The most distinctive residue of this site was a tryptophan in a loop, just ahead of a proline and a leucine. The target was a DinB family protein from the Terrabacteria group, possibly just one domain of it. Nothing was measured at the bench, and every structure and outcome here came from computational prediction.

Target: MDEAGVRTVGDAFKTLFHELHDKLREQVRGLDQGTLNWRPLPKANSIAVLVTHSLGSEREMIRAVRSVASDRDRDSEFKVEAEAADLLGLLDQADRELDEHLAGLTVEDLTQDRPRKDQEPKPGLLWLISLRRCPSGAAPPALPLRRCPSGAAPPALRATSP

Starting binder: MSPRRRAYILNLLFYLSMGDPDDMSEEDYKDYLEILAEMFKKFMGVESAEELEEAAEEYLEDAREFFDLSDEEYEELKEDMEEDLEYLKKLFQ

The predicted pose of the binder on its target:
């Protein structure tokens, strides 16, 4: 893969992730704070937690592809209470960071193995495919989806998960 | 549609997109199924495996309309739901 191929891949993922983030914006926009922070069950997460946690997972994987250390505070994501403006701000920040990382992609980032804790290393391209892949029939928000390639484990549903 | 039902539909879609028996530990998938079962029970009145199938079909139609799913998107969501139903029914026996 040459530099032109890397740029084409970066542009494609940029477009797809922006589209997924836009779908998330549609789901969040117009929901009041009570609805966003409502837990349908004692063990379930609110929409605010689920969006925040999923963006934290996305950010951590993109940084792994780019070989940039993560300083993620995963536990704090499960404690979030937010209004729509807070979540829209997180999505705007995710777009900006994604744009920077994808613009800086190298052939090495895509073709060399990138480690993730407790998983077999995979080329960065396979991590990106797993992060962004959705079943086309599920049209869900920009969250990790069931039909991602192996190694795209869904975010843990429990705050105490290692 | 009430704000709480809208939140329920979105929350359930979120969980369906995350649960995968091939990418989770057996314990985590069991916890996921228990959350799904409790949502069907609490918000759709499901008390039996037969009622679960009817409730799943009702959810799929609600999600199709609410998210404006294409036919292809709807069929893929339906396949995901049907896979979980095989495990969920055991929780209602």
């Amino acid at each position: 893969m040459d530099e032109a191929g890397v740029r084409t891949v970066g542009d494609a993922f940029k477009t797809l992730f922006h589209e997924l983030h836009d779908k998330l914006r549609e789901q969040v926009r117009g929901l009041d704070q009570g609805t966003l922070n409502w837990r349908p069950l004692p063990k379930a997460n609110s929409i605010a937690v689920l969006v925040t946690h999923s963006l934290g997972s996305e950010r951590e994987m993109i940084r792994a592809v780019r070989s940039v250390a993560s300083d993620r505070d995963r536990d704090s994501e499960f404690k979030v209470e937010a209004e729509a403006a807070d979540l829209l701000g997180l999505l705007d920040q995710a777009d900006r960071e994604l744009d920077e990382h994808l613009a800086g992609l190298t052939v090495e980032d895509l073709t060399q193995d990138r480690p993730r804790k407790d998983q077999e290393p995979k080329p960065g391209l396979l991590w990106l495919i797993s992060l962004r892949r959705c079943p086309s029939g599920a049209a869900p928000p920009a969250l990790p989806l069931r039909r991602c390639p192996s190694g795209a484990a869904p975010p843990a549903l429990r705050a105490t998960s290692p | 549609m009430s704000p709480r039902r809208r939140a329920y539909i979105l929350n359930l879609l979120f969980y369906l997109s995350m649960g995968d028996p091939d990418d989770m530990s057996e314990e985590d998938y069991k916890d996921y199924l228990e959350i799904l079962a409790e949502m069907f029970k609490k918000f759709m009145g499901v008390e039996s495996a037969e009622e679960l199938e009817e409730a799943a079909e009702e959810y799929l139609e609600d999600a199709r309309e609410f998210f404006d799913l294409s036919d292809e998107e709807y069929e893929e969501l339906k396949e995901d739901m049907e896979e979980d139903l095989e495990y969920l029914k055991k929780l209602f026996q």

The binder had four helices. Its first lay against that tryptophan, the target's W38, and against Q27, I47 and L50, while its second covered the target's P40 and L41. Each mutant was built on the current lead and compared with it.

## Mutant 1: Y8F, F14M, D23Q, D68N

In the binder's first helix, Y8 grazed the target's W38 and F14 packed against L50. Of the two loop residues, D23 brushed the target's C148, S150 and G151, and D68 had no lasting contact.

Together these edits were expected to help, and the mutant became the current lead. F8 now packed on W38, M14 kept L50, and the binder's M18 reached L50 too. Q23 and N68 touched little or nothing. Closer nonpolar packing may explain the gain, though no edit was tested alone.

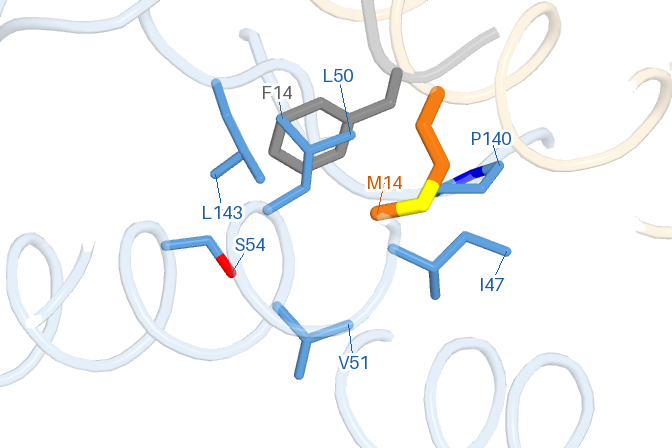
F14M near the target's I47, L50 and V51, with the old side chain in gray, the new one in orange and target residues in blue. These views use one predicted model apiece and draw its polar contacts as dashes; only those that persist from model to model count as bonds in the text.

## Mutant 2: F67L

The binder's F67, in the third helix, rested against the target's Q27.

Leucine here was expected to help a great deal, and it was carried forward. The binder shifted, and L67 both packed on Q27 and hydrogen-bonded to it through its own backbone. The binder's R6 also bonded to Q27, giving up L31. The smaller side chain probably let the backbone settle closer while preserving nonpolar contact.

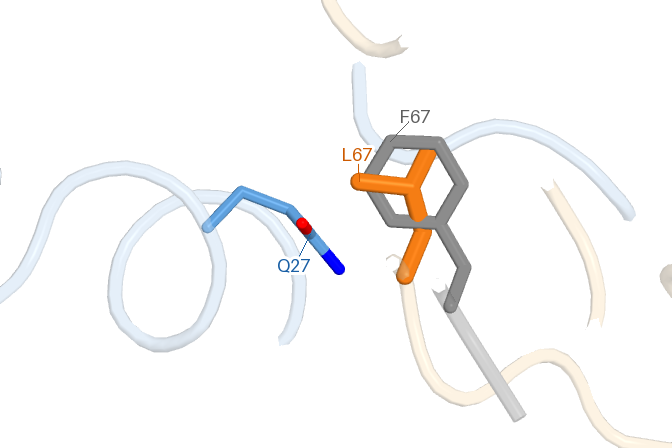
F67L beside the target's Q27.

## Mutant 3: Y15E, M18L, Q23D, M24L

The binder's Y15 packed on the target's A44 and L50 and hydrogen-bonded to N45, including its backbone. M18 also lay on L50, while loop residues Q23 and M24 had no stable partners.

This set was expected to hurt badly and was dropped. The binder moved, E15 only skimmed N45, and the other new residues held nothing. Losing tyrosine seemed the likeliest cause, since glutamate lacks the ring that combined packing with hydrogen bonding, but the other edits may have contributed.

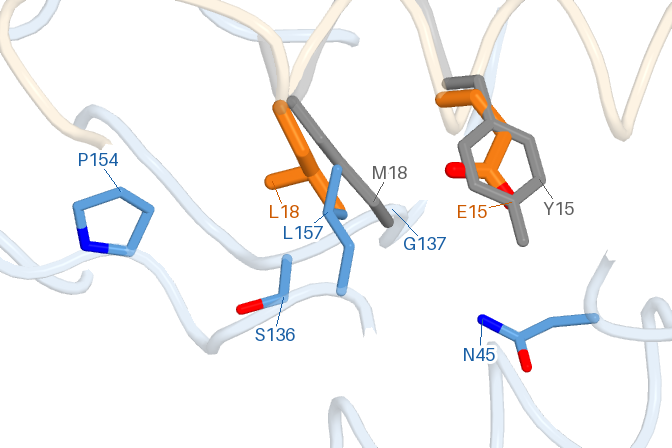
M18L and Y15E with the target's N45, S136, P154 and L157, the old binder overlaid on the new pose.

## Mutant 4: N11I, L13K

In the first helix, N11 touched the target's P40 and hydrogen-bonded to the backbone of N45. L13 made no regular contact.

The pair was expected to help, so it joined the current lead. In a shifted pose, I11 packed among W38, P40, S46, I47 and L50, while K13 stayed free. The binder's P3 gained the target's T35, although the R6 bond to Q27 and the M18 contact with L50 went. Filling a largely hydrophobic pocket plausibly outweighed the lost hydrogen bonds, but isoleucine was not tested apart from K13.

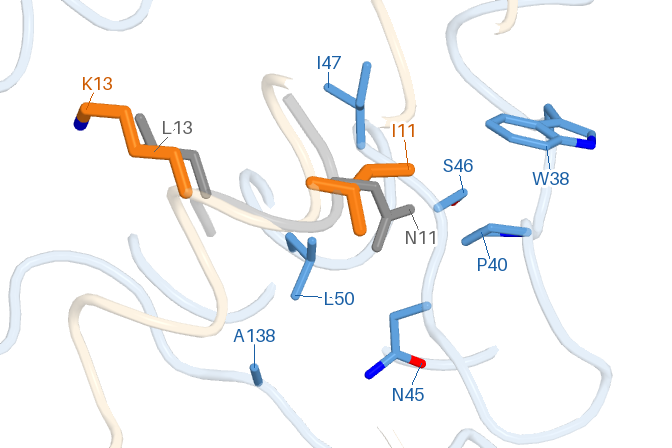
N11I and L13K with the target's W38, P40, N45, S46, I47 and L50.

## Mutant 5: F43L

The binder's F43, in the second helix, lay across the target's W38 and P40.

The edit was expected to make little difference, and phenylalanine stayed. L43 kept both partners, while the binder's K42 traded its hydrogen bond to the P40 backbone for packing on L41. Apparently an aliphatic side chain could cover this patch as well as a ring.

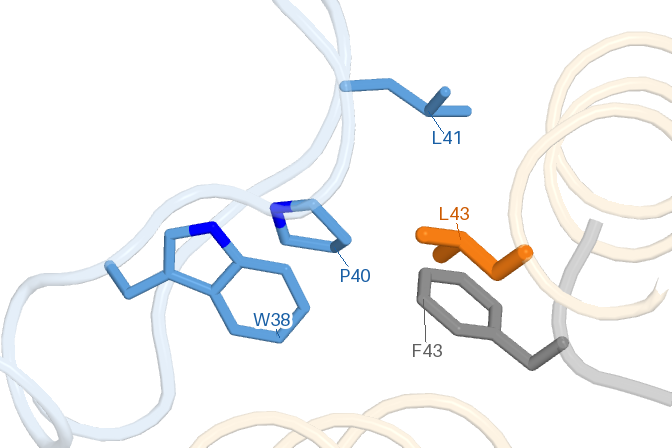
F43L against the target's W38, P40 and L41.

## Mutant 6: M18Y

By now the binder's M18 only brushed the target's S136, R146 and C148.

Tyrosine was expected neither to help nor to hurt, and it was not kept. The binder repositioned and Y18 hydrogen-bonded to the target's S54. Such a bond may be worth little when it merely replaces bonds to water.

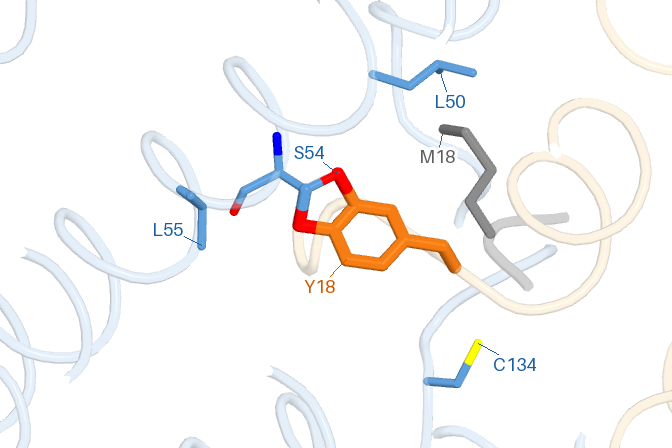
M18Y near the target's L50, S54 and L55, with the old binder laid onto the new pose.

## Mutant 7: E38R

The binder's E38, in the second helix, packed against the target's L41.

Reversing the charge was expected to hurt severely, which left the current lead in place. R38 hardly reached L41 and the binder shifted. Its D84 gained a salt bridge to the target's R146, but P3 left T35, and L67 and N68 lost backbone hydrogen bonds to the target's Q27 and K23. Repulsion from the target's nearby K43 was conceivable, though the contacts did not establish a cause.

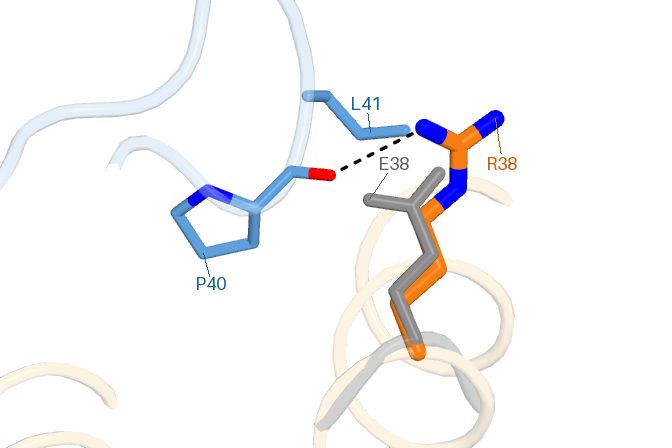
E38R by the target's P40 and L41, with the old binder superimposed on the new pose.

## Mutant 8: R4P, F43H

Both binder residues leaned on the target's W38, R4 from the first helix and F43 from the second. F43 also covered P40.

These edits were expected to hurt greatly and were discarded. The model could not place the binder reliably, leaving no new contacts to read. Proline may have disturbed the start of the helix, or histidine may have been too polar for a spot that accepted phenylalanine and leucine.

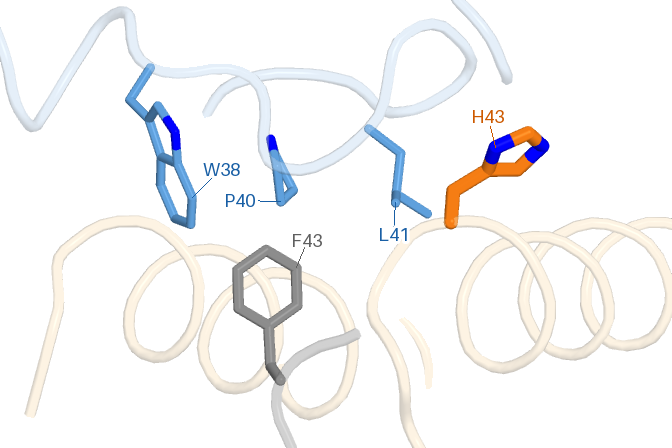
F43H with the target's W38, P40 and L41, the mutant laid onto the earlier design's pose.

## Mutant 9: D31Q, I35Y

In the binder's second helix, D31 had no steady partner and I35 lightly touched the target's L41 and K43.

The combination was expected to hurt heavily, so neither edit survived. No trustworthy binding arrangement emerged. A bulky tyrosine might have crowded the target's loop or the binder's own helices, but the sparse original contacts did not explain the result.

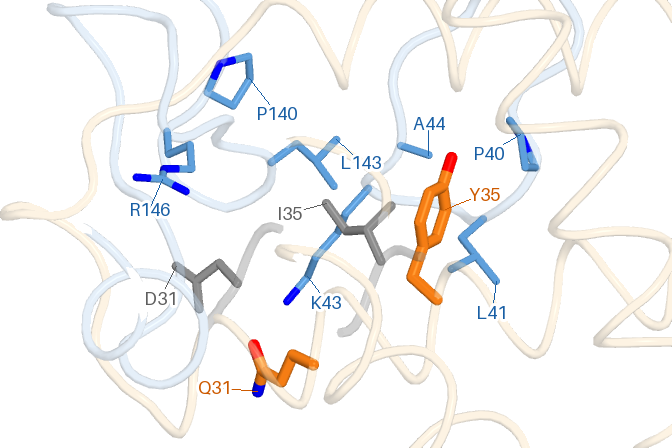
I35Y and D31Q with the target's P40, L41, K43 and A44.

## Mutant 10: R6A

The binder's R6, early in the first helix, made only glancing contact with the target's Q27 and L31.

Trimming it was expected to leave binding about the same, and the current lead stood. A6 touched nothing consistently. With a change of pose, the binder's M18 regained L50, while P3 lost T35 and L67 lost its hydrogen bond to Q27. The arginine seemed dispensable, and that bond was evidently not essential by itself.

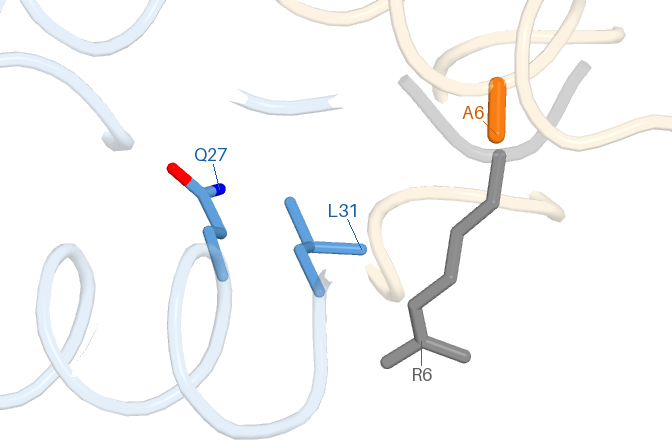
R6A near the target's Q27 and L31.

## Mutant 11: D22S, L67R

The binder's loop residue D22 had no lasting contact, whereas L67 packed on the target's Q27 and bonded to it through the backbone.

This mutant was expected to hurt binding sharply and was set aside. S22 just grazed the target's C148. R67 moved to the target's R133, packing on it and bonding to its backbone, close to the like charge of R146. The binder picked up the target's L145 and R147, but I11 left W38 and K42 lost its bond to P40. Arginine probably suited the Q27 spot poorly, and the new contacts did not compensate.

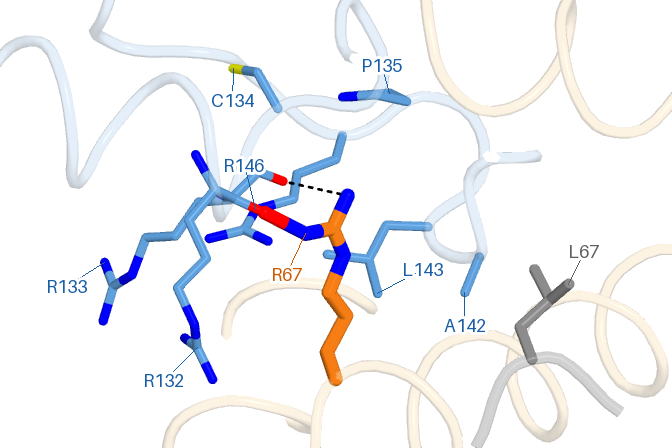
L67R among the target's R132, R133 and R146, with the old binder overlaid on the new pose.

## Mutant 12: D31Y

The binder's D31 sat in the second helix without a regular contact on the target.

No real change was expected from tyrosine, and aspartate was retained. The pose adjusted and Y31 packed on the target's K43 and L157, so extra contact at this edge brought no evident benefit. The tolerance here also hinted that I35Y had been the greater problem in mutant 9.

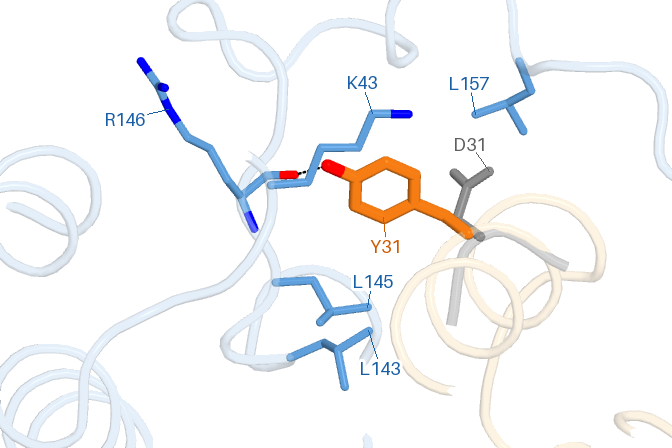
D31Y with the target's K43, L145, R146 and L157.

## Mutant 13: L10E, L67G

These binder leucines both packed on the target's Q27. L10 also reached I47, and L67 added its backbone hydrogen bond.

Replacing them was expected to hurt drastically, and both leucines stayed. The prediction gave no dependable placement. Glutamate would put a charge against hydrophobic I47, while glycine would remove a packing side chain and loosen the helix. Either could have been responsible.

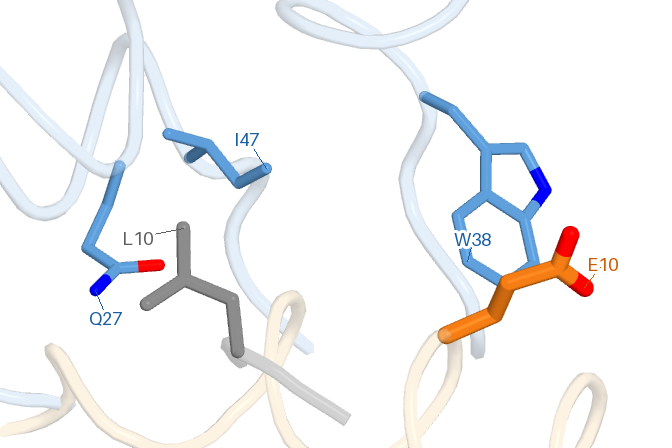
L10E with the target's Q27, W38 and I47, the mutant placed on the earlier design's pose.

## Mutant 14: F8M, M14Q

Along the first helix, F8 lay on the target's W38 and M14 on L50.

The two edits were expected to hurt a lot and were not adopted. M8 and Q14 kept the same partners, but the binder shifted. Its Y15 lost A44 and N68 lost the bond to the target's K23, while D80 and D84 engaged R146. Touching the same residues was apparently not enough, perhaps because methionine lacks a flat face for tryptophan or because glutamine is too polar for leucine.

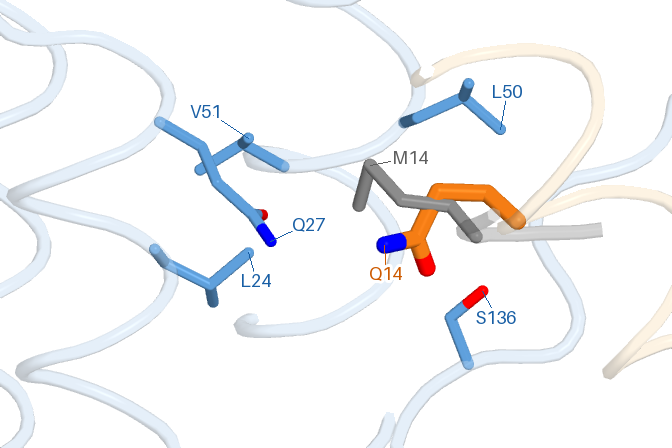
M14Q among the target's L24, Q27, L50 and V51.

## Mutant 15: I11T, L33F, E38N, E76K

The binder's I11 filled the pocket between the target's W38 and L50. In the second helix L33 was unengaged and E38 packed on L41, while E76 in the fourth skimmed the target's R132.

Overall the mutant was expected to hurt, and it went no further. T11 retained only P40, F33 stayed free, N38 kept L41 and K76 brushed the target's R133. As the binder moved, L67 came off Q27, though Q23 reached the target's Q119. Threonine probably underfilled the pocket, much as asparagine had, but the blame could not be separated.

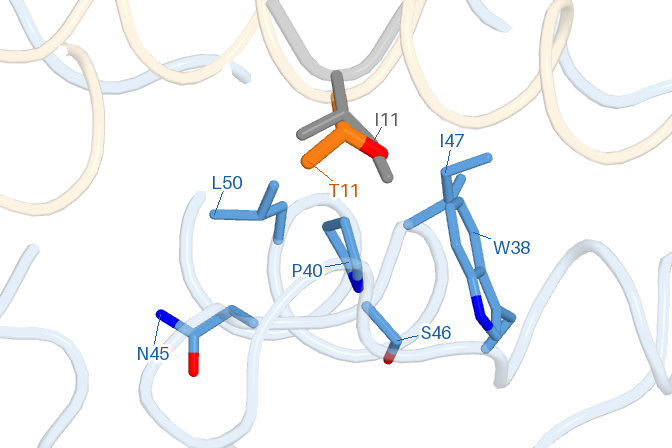
I11T with the target's W38, P40, S46, I47 and L50.

## Mutant 16: Q23E, D62E

The binder's loop residue Q23 faintly touched the target's G151, A152 and P154. D62, in the third helix, had no firm contact.

Modest as they looked, these edits were expected to hurt considerably and were rejected. E62 remained unengaged, while E23 formed a salt bridge with the target's R116 in an altered pose. The binder's P3 lost T35, and K42 and L67 lost their hydrogen bonds to P40 and Q27. The new charge may have drawn the binder out of a better position.

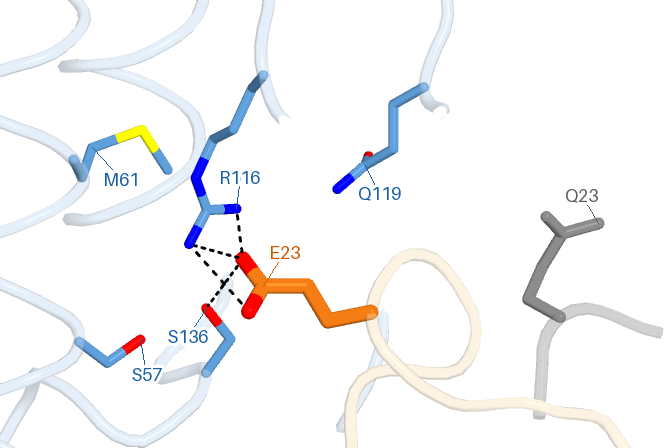
Q23E near the target's R116 and Q119, with the old binder laid onto the new pose.

## Mutant 17: R4A, L67E

The binder's R4 rested on the target's W38, and L67 held Q27 by packing and a backbone hydrogen bond.

The pair was expected to hurt substantially, so the current lead was kept. A4 scarcely reached W38, and E67 hydrogen-bonded to Q27 without packing on it. The shifted binder also let go of the target's T35, S46 and K23. Reduced packing at either edited position could account for the loss.

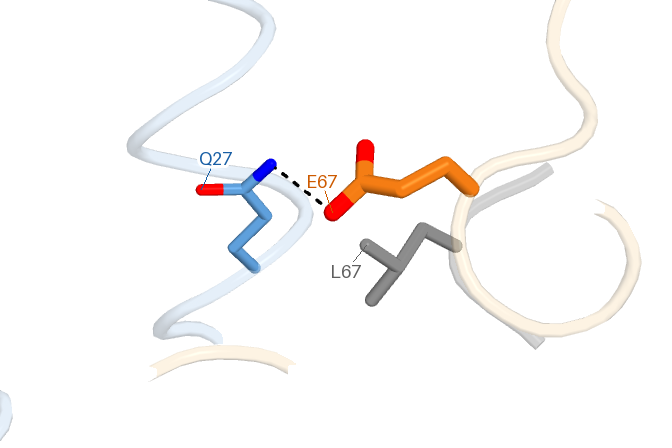
L67E next to the target's Q27.

## Mutant 18: F8K, L67Q

The binder's F8 packed on the target's W38, with L67 again seated against Q27.

This pairing was expected to hurt, and it was not carried forward. K8 still lay on W38, and Q67 both packed on Q27 and hydrogen-bonded to it. In the adjusted pose the binder's R6 gained L31 and I11 lost S46. Retained packing may explain why the penalty was smaller than in the other mutants replacing L67, although each carried a second edit.

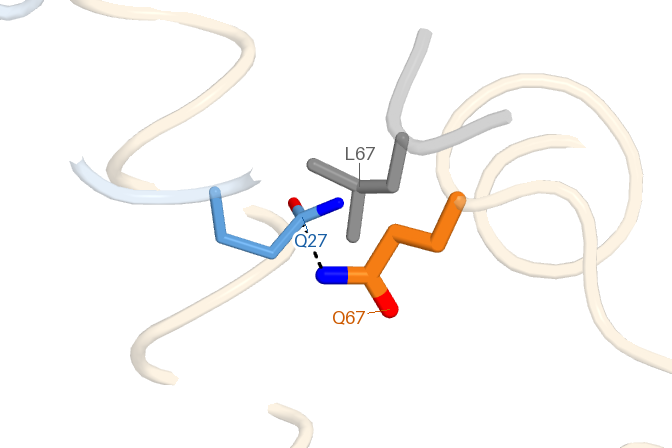
L67Q alongside the target's Q27.

## What the predictions favored

The best design overall was mutant 4, carrying Y8F, N11I, L13K, F14M, D23Q, F67L and D68N. It had a confidently modelled interface and was expected to bind far better than the start.

Final binder: MSPRRRAFILILKMYLSMGDPDQMSEEDYKDYLEILAEMFKKFMGVESAEELEEAAEEYLEDAREFLNLSDEEYEELKEDMEEDLEYLKKLFQ

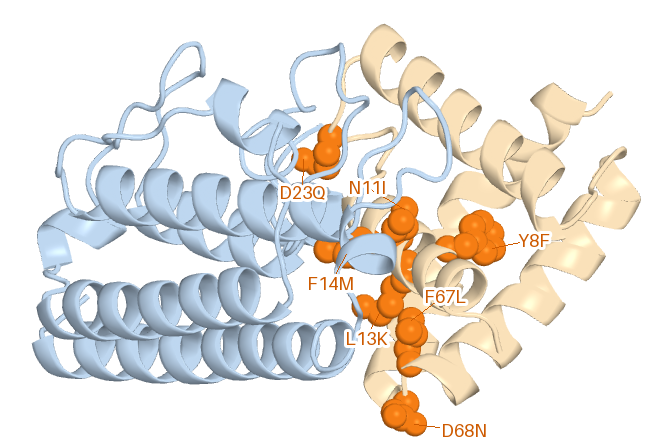
The final complex, with the target in pale blue, the binder in pale orange and side chains that differ from the start as orange spheres.

The predictions favored a largely nonpolar face on the binder's first helix. It had phenylalanine at 8 against the target's W38, leucine at 10 against Q27 and I47, isoleucine at 11 in the pocket from W38 to L50, and methionine at 14 on L50. Tyrosine at 15 combined packing with a bond to the N45 backbone, and R4 and A7 added cover on W38. Most of these preferences rested on combined edits.

Single edits gave firmer guidance. Leucine was strongly preferred to phenylalanine at binder position 67, beside the target's Q27. Either served at 43, over W38 and P40, and glutamate was much better than arginine at 38, beside L41. Binder positions 6, 18 and 31 tolerated the single changes tried. At the rim, the binder's E73 and D80 formed salt bridges with the target's K23 and R133, though neither was tested.

The predictions argued against shrinking the central nonpolar side chains or making them polar or charged. They also discouraged chasing peripheral salt bridges to the target's R116 or R146 at the expense of the hold on Q27 and the W38 loop.